Biochemist: The target is a Halobacterial output domain-containing protein from Halobiforma: MVTNDCDRSPDEPLLRTERRESESILQTLVRAIAAAEGVPAAELEALYESVDAGALAELLEHADRRGTEVRVGFTVGEYDVVASLEETMTVHVYDGQ

The starting binder is a nanobody: QVQLVESGGGLVQAGGSLRLSCAASGFTSGILNMAWYRQAPGKEREWVAAINIRGGTTRYADSVKGRFTISRDNAKNTVYLQMNSLKPEDTAVYYCNVNRRDPDYMVETYWGQGTQVTVSA

Structure prediction before any mutation:
Amino acid sequence: MVTNDCDRSPDEPLLRTERRESESILQTLVRAIAAAEGVPAAELEALYESVDAGALAELLEHADRRGTEVRVGFTVGEYDVVASLEETMTVHVYDGQ
Amino acid sequence: QVQLVESGGGLVQAGGSLRLSCAASGFTSGILNMAWYRQAPGKEREWVAAINIRGGTTRYADSVKGRFTISRDNAKNTVYLQMNSLKPEDTAVYYCNVNRRDPDYMVETYWGQGTQVTVSA
Repeated sequence: MVTNDCDRSPDEPLLRTERRESESILQTLVRAIAAAEGVPAAELEALYESVDAGALAELLEHADRRGTEVRVGFTVGEYDVVASLEETMTVHVYDGQ
Repeated sequence: QVQLVESGGGLVQAGGSLRLSCAASGFTSGILNMAWYRQAPGKEREWVAAINIRGGTTRYADSVKGRFTISRDNAKNTVYLQMNSLKPEDTAVYYCNVNRRDPDYMVETYWGQGTQVTVSA
């Protein structure tokens, strides 16, 4: 009678964003998380203190230059974030816990 | 039709209080957060306070902490900004801001028309 769900289920995201033509990959990540928190980018202390967003952006920029599809997941504050790089870049933000 | 309508602005002497309201109509679901911003003449619009709809968590800019309180009435989709101990540097147009997700989870950002707050010395 015990059900073990060791994988995170694909719950409904709180929001998703797509990279704009005028944005860098880092700007897209920041905009998505800022929208979830309802604050400007300068107020995203959890992002700046818990993940190296620059390193994440460089990883995705390298993949973009090579045409490699990439999916990266990480936690920032109370959110789980998934960045996907395919034809375009999308970011999904989930309510973590 | 989505609308944000601010009210409660006006002229007040330094040390006084005002309470701003922002009524959000036309939202059926998907509100993520509500916030107040302000813009003084010749300055960039600056964030003042925010409230997360899911958790009710509030956040404030340092310049207003302890003086301003953001709150909401979920039954009316209304957010308030109680402003106490007002200073001349609080003079600005105050804007309500709402982020929501559409059915495709894409973020839509809405702004009100603004309400003027003037604090005389």

Where does it sit?

Structural biologist: Its CDR3 lies along target residues E12 to E18. CDR1 meets target L14, L15 and A35 to G38, CDR2 reaches the acidic E37 and D95, and framework W47 covers target V39, P40 and E43. Numbering is sequential along each chain. Every structure and binding effect here is computed, not measured.

Biochemist: In the first trial, does L32M/R54V/R101I make the binder less effective?

Structural biologist: No, it is predicted to be about equally effective. Binder M32 adds packing against target A36, while V54 gives up a salt bridge to target D95 and I101 trades backbone hydrogen bonds for contact with target L15. Gains and losses may cancel. The starting design remains the best so far.

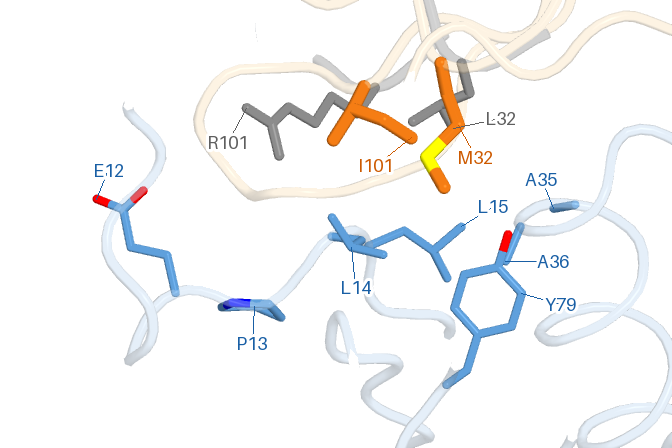
Binder L32M and R101I near target P13, L14, L15 and A36, with old side chains gray, new ones orange and target residues blue. In every panel, a dashed line is a polar contact in that particular model; a bond that most other predictions lack is treated as absent in the text.

Biochemist: Does N33S/D104G/Y105H undermine what the best design so far does well?

Structural biologist: Yes, predicted binding is weaker. Binder S33 hydrogen-bonds to the target backbone at A35 and G38 instead of A35 and A36. Binder G104 loses a backbone hydrogen bond to target R16, and H105 loses tyrosine's bond to target E12. This trial cannot separate their effects.

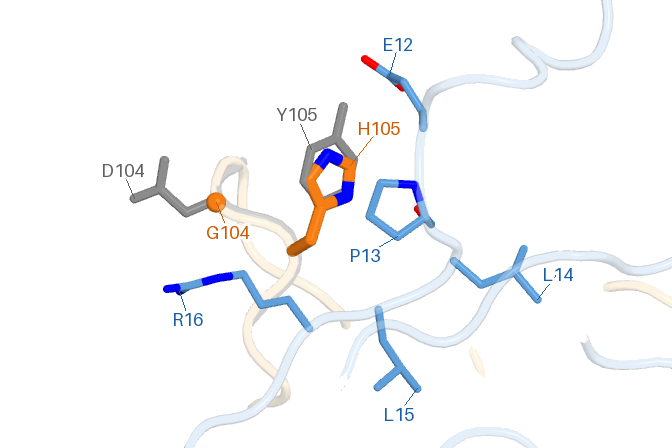
Binder Y105H and D104G beside target E12 to R16.

Biochemist: Summarise the consequence of D104G alone.

Structural biologist: Predicted binding is essentially unaltered. The glycine only grazes target R16, so the lost hydrogen bond seems dispensable. That points to the other two substitutions in the previous trial.

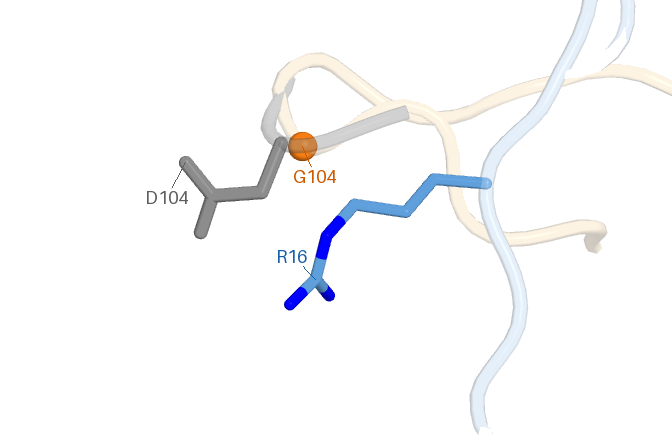
Binder D104G beside target R16.

Biochemist: Is R54G/N99Q/M106V a stronger binder than the best design so far?

Structural biologist: No, it is predicted to be far weaker, with no reliable placement on the target. Binder R54 originally pairs with target D95, N99 skims target A35 and G38, and M106 rests on target R16 to E18. The R54V variant tolerates losing that salt bridge, so its loss alone seems an insufficient explanation.

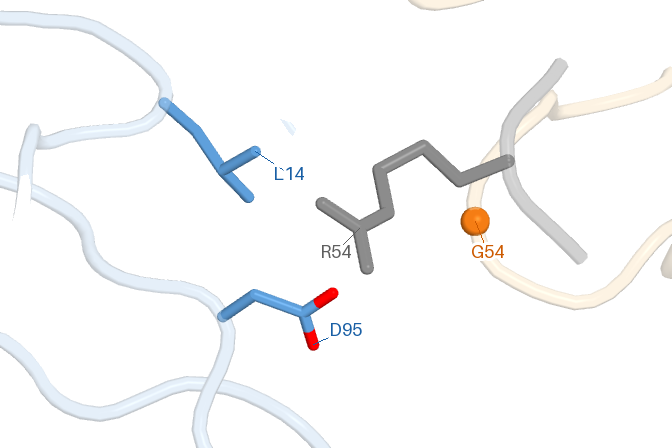
Binder R54G with target L14 and D95.

Biochemist: Does Y105V reduce binding?

Structural biologist: In the prediction, yes. Binder Y105 lies across target E12, P13, L15 and R16, hydrogen-bonding to E12 and pairing backbones with R16. Valine holds no lasting contact, and neighbouring D104 loses its hydrogen bond too. A short, branched side chain probably cannot span this surface.

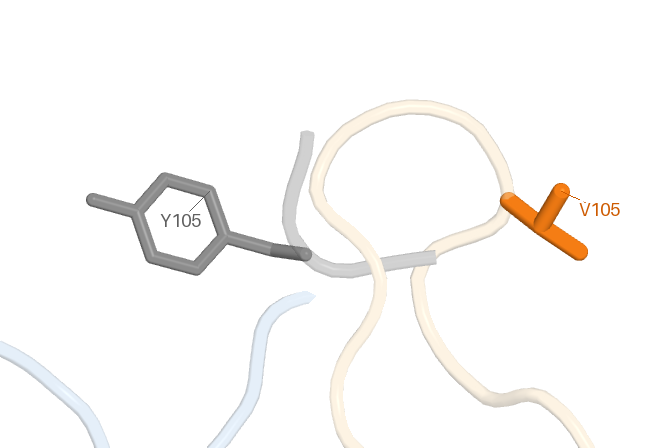
Binder Y105V, with the old binder superposed on the new pose.

Biochemist: Does R59Y/N99M/V107I gain or lose affinity?

Structural biologist: It loses a great deal of predicted affinity, and no convincing complex emerges. Tyrosine cannot reproduce binder R59's salt bridge to target E37. The other two substitutions add bulk near target A35, where space may be limited. Any of them could be responsible.

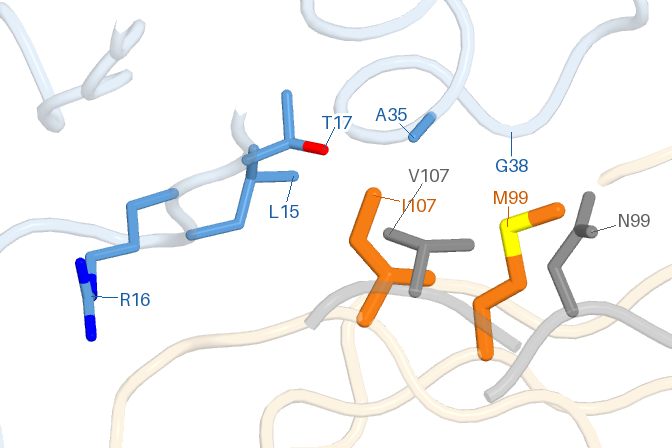
Binder V107I and N99M near target L15, R16, A35 and G38.

Biochemist: Does M106E make the binder less effective?

Structural biologist: No, the modelled binding is about the same. Methionine's packing along target R16 to E18 gives way to a salt bridge with R16, but the glutamate also approaches target E18. Attraction and repulsion plausibly offset each other.

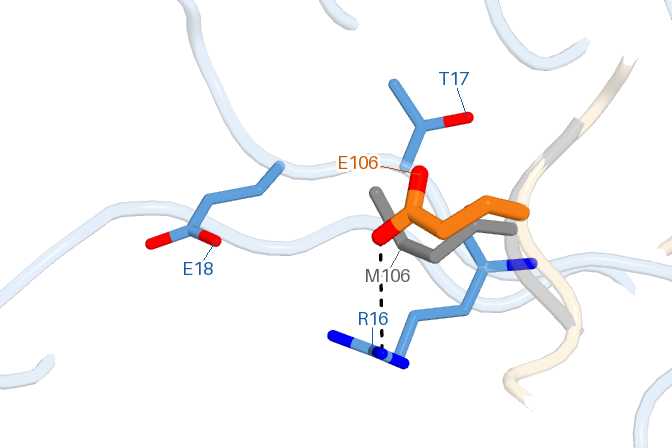
Binder M106E beside target R16, T17 and E18.

Biochemist: Does A50E/R54Y/D104F undermine the best design so far?

Structural biologist: Yes, severely: the prediction finds no dependable binding pose. Binder A50 sits just off target G38 and V39, where glutamate would add bulk and charge near target E37. The variant also removes the arginine paired with target D95 and puts a ring at binder 104, so the cause is unresolved.

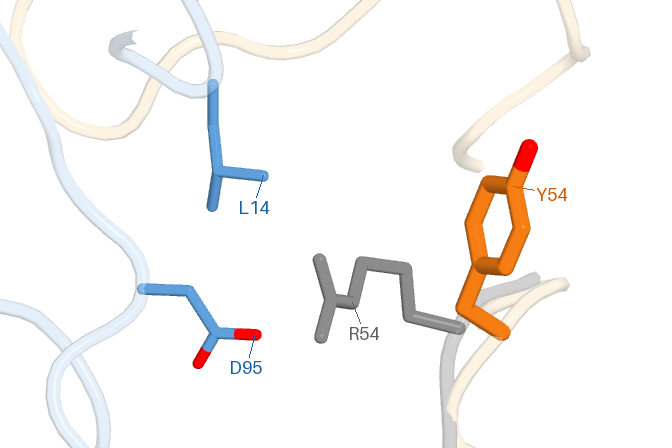
Binder R54Y with target L14 and D95.

Biochemist: What is the consequence of L32V/N33D/A50L?

Structural biologist: Predicted binding is greatly reduced, and the pose is uncertain. The substitutions shorten binder L32, which lies against target L14 and L15, put a charge on binder 33, and enlarge binder 50 beside target G38.

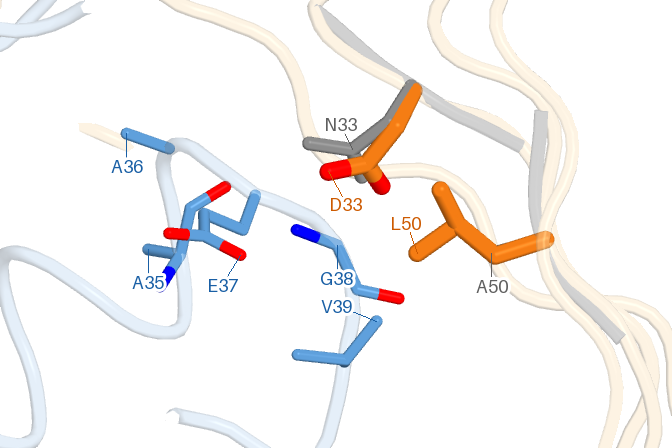
Binder N33D and A50L facing target A35 to V39.

Biochemist: Is N33D alone stronger than the best design so far?

Structural biologist: No, it is predicted to be far weaker, again without a trustworthy pose. Binder N33's amide can donate hydrogen bonds to the backbone carbonyls of target A35 and A36. Aspartate has a similar shape but cannot donate, and would face those oxygens with a negative charge. This could account for the previous trial by itself.

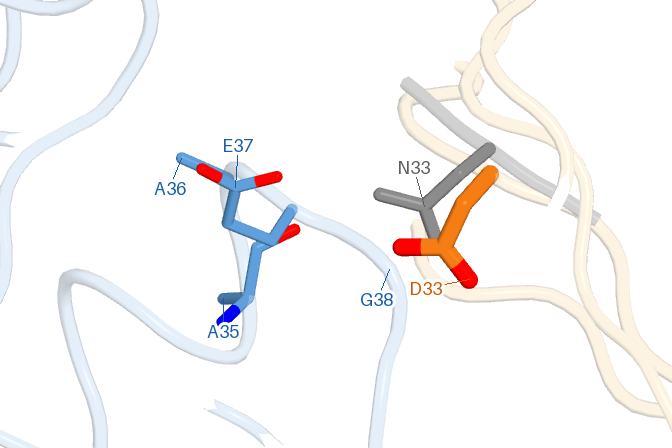
Binder N33D facing target A35 to G38.

Biochemist: Does N33F reduce binding?

Structural biologist: Yes, according to the model. The ring lies against target G38, V39 and P40 and makes neither backbone hydrogen bond. Binder L32 loses touch with target L14, and W47 with target V39, suggesting that the bulk displaces the surrounding interface.

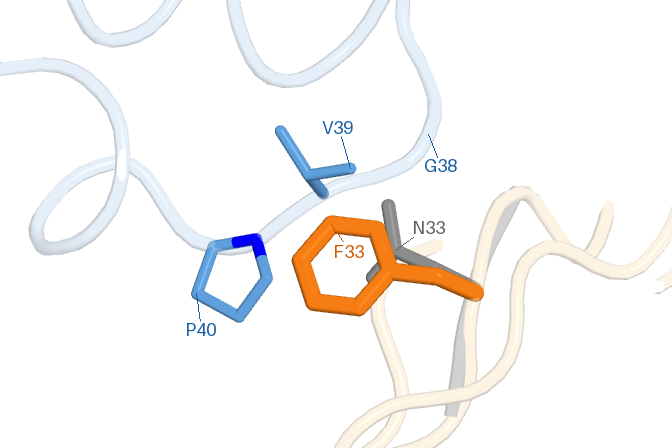
Binder N33F near target G38, V39 and P40, with the old binder superposed on the new pose.

Biochemist: Does N33Y gain or lose affinity?

Structural biologist: It loses predicted affinity. Tyrosine rests on target A35 and G38, but its hydroxyl restores neither hydrogen bond, and binder L32 again leaves target L14. Both aromatics appear too large here.

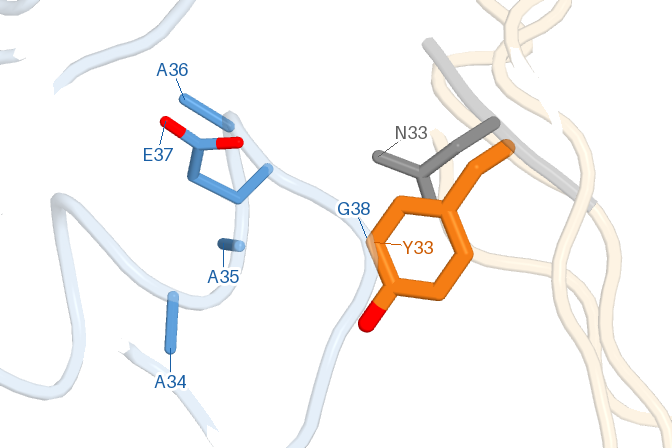
Binder N33Y facing target A34 to G38.

Biochemist: Does R101Y make the binder less effective?

Structural biologist: Yes, it is predicted to be less effective. Tyrosine keeps the hydrogen bonds to the backbone of target P13 and L14 and adds packing against target R8, L14 and L15. However, binder D104 and M106 lose their hold on target R16. Accommodating the ring may cost the rest of CDR3 more than it brings.

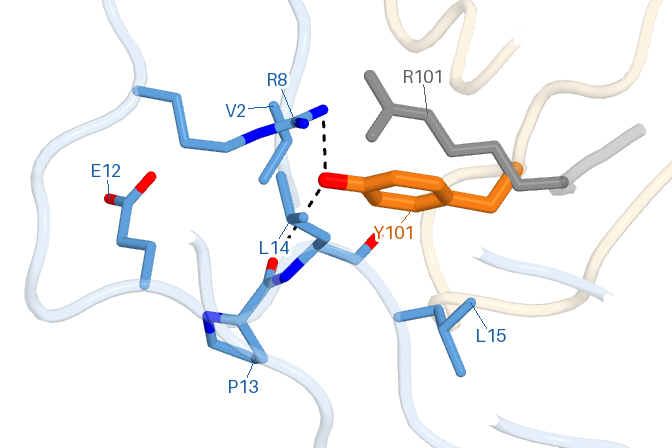
Binder R101Y near target R8 and E12 to L15.

Biochemist: Does R101S undermine the best design so far?

Structural biologist: No, it improves predicted binding and becomes the best design so far. Serine keeps the hydrogen bond to target L14's backbone and drops the one to P13. Binder T57 gains a bond to target E78, but that also appears in the Y105V and R101Y variants, so the contacts do not fully explain the gain. A small polar residue may simply fit more easily.

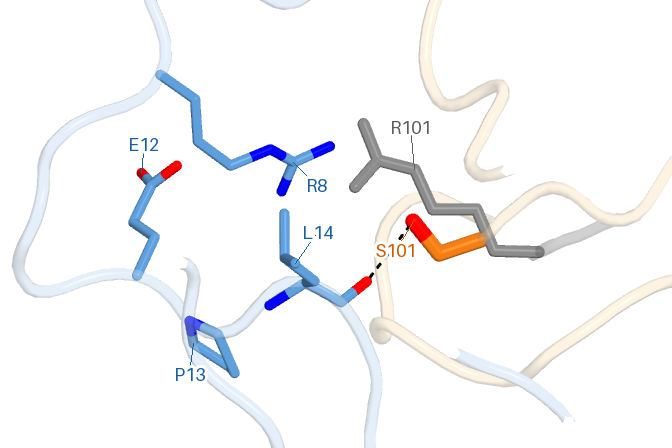
Binder R101S near target R8, E12, P13 and L14.

Biochemist: With R101S carried forward, what is the consequence of Y105M?

Structural biologist: Predicted binding is reduced. Methionine preserves the backbone pairing with target R16 and packing along P13, L15 and R16, but no longer reaches target E12. Binder R59 also loses contact with target V39. Tyrosine's broad ring seems to cover this patch better than a flexible chain.

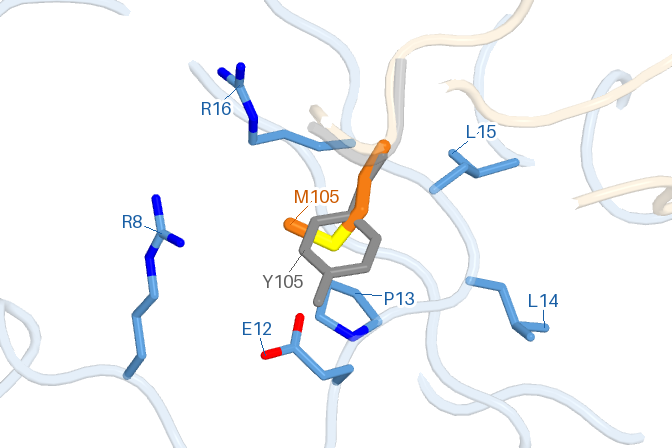
Binder Y105M near target R8 and E12 to R16.

Biochemist: Is N52T/G55R/M106R stronger than the best design so far?

Structural biologist: Yes, it is predicted to be stronger, and all three substitutions are carried forward. Where glycine hardly meets target E78, binder R55 forms salt bridges with target E78 and D95 and hydrogen-bonds to the backbone of G96 and Q97. Binder T52 exchanges hydrogen bonds to target E78 and Y79 for packing against E37, and S101 gains bonds to target R8. Binder R106 sits near the like charge of target R16. Arginine at 55 looks well matched to the acidic patch, but no trial isolates it.

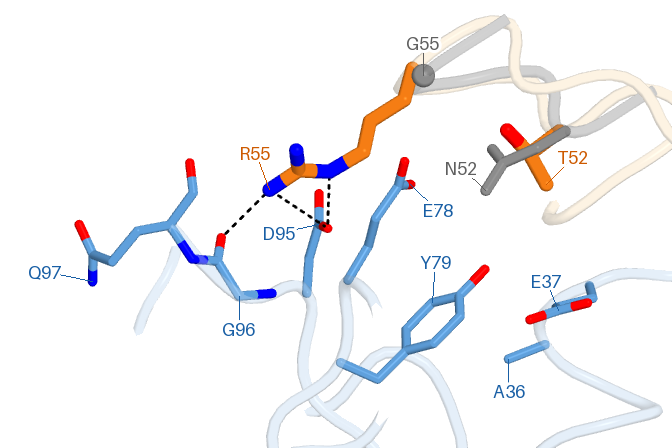
Binder G55R and N52T near target E37, E78, Y79 and D95 to Q97.

Biochemist: On that new best design, does N33A reduce binding?

Structural biologist: No, predicted binding holds, though without a gain the asparagine stays. Alanine loses both backbone hydrogen bonds but still touches target E37. Binder N99 now bonds to target A35's backbone, and L32 packs against target A36. Neighbours apparently compensate for a small, neutral residue, at least in this background.

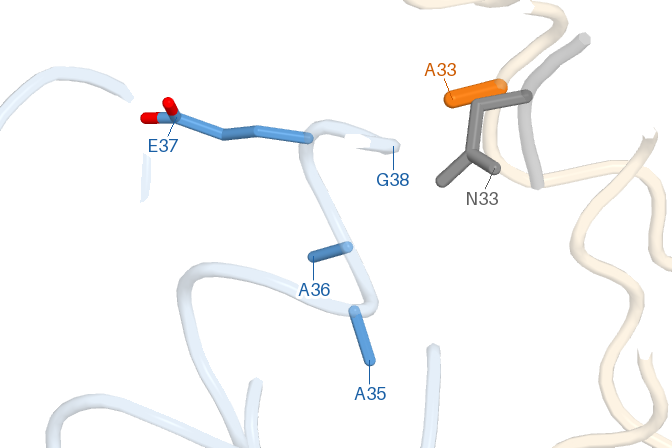
Binder N33A facing target A35 to G38.

Biochemist: Does G30N/A50F/D102Q gain or lose affinity?

Structural biologist: It loses heavily in predicted affinity, with no credible docked arrangement. Binder G30 and D102 lie near target R8, with D102 bonding to it through the backbone. Binder A50 already touches target G38, so phenylalanine may not fit, although the three effects cannot be separated.

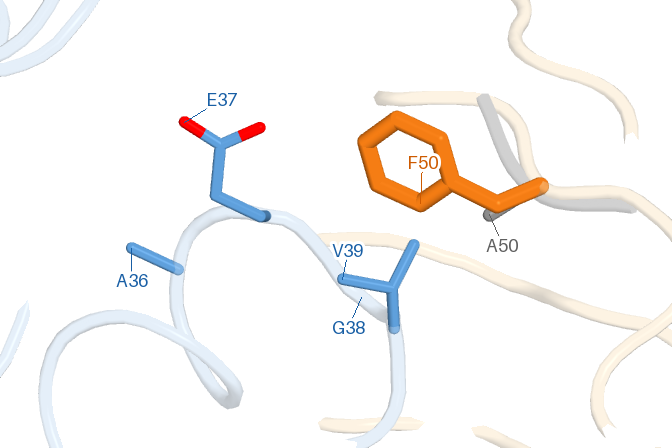
Binder A50F facing target A36 to V39.

Biochemist: Which design is best overall?

Structural biologist: The one carrying N52T/G55R/R101S/M106R. It is predicted to bind far better than the start, with a confidently modelled interface. Its sequence is: QVQLVESGGGLVQAGGSLRLSCAASGFTSGILNMAWYRQAPGKEREWVAAITIRRGTTRYADSVKGRFTISRDNAKNTVYLQMNSLKPEDTAVYYCNVNRSDPDYRVETYWGQGTQVTVSA

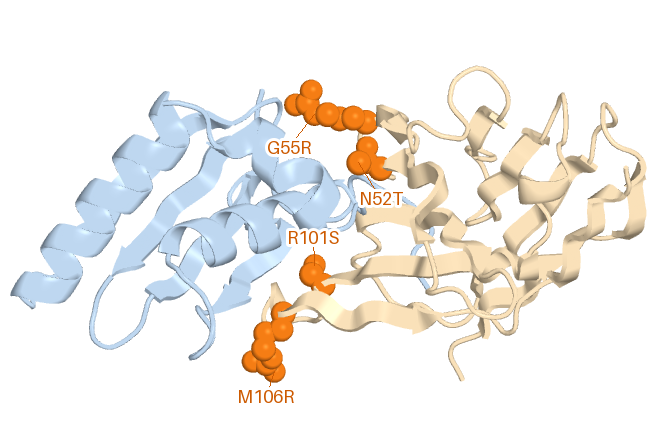
The final complex, with the target pale blue, the binder pale orange and side chains that differ from the start as orange spheres.

Biochemist: What does this target want from a binder?

Structural biologist: Along target R8 and E12 to R16, the predictions favor tyrosine at binder 105 and a small hydrogen-bonding serine at 101. Hydrophobic binder L32, V107 and W47 cover target L14, L15, A35, V39 and P40. Positive charge suits the acidic surface: binder R54 and R55 meet target D95, R55 also meets E78, R59 meets E37, and R72 meets D5. Binder 104 and 106 appear more forgiving.

Facing target A35 to G38, the predictions favor small, uncharged residues, with asparagine or alanine at binder 33. They argue against aspartate or aromatics there, tyrosine at 101, and valine or methionine at 105. Enlarging binder 50 or 99 also looks risky, although those substitutions appear only in combination with others.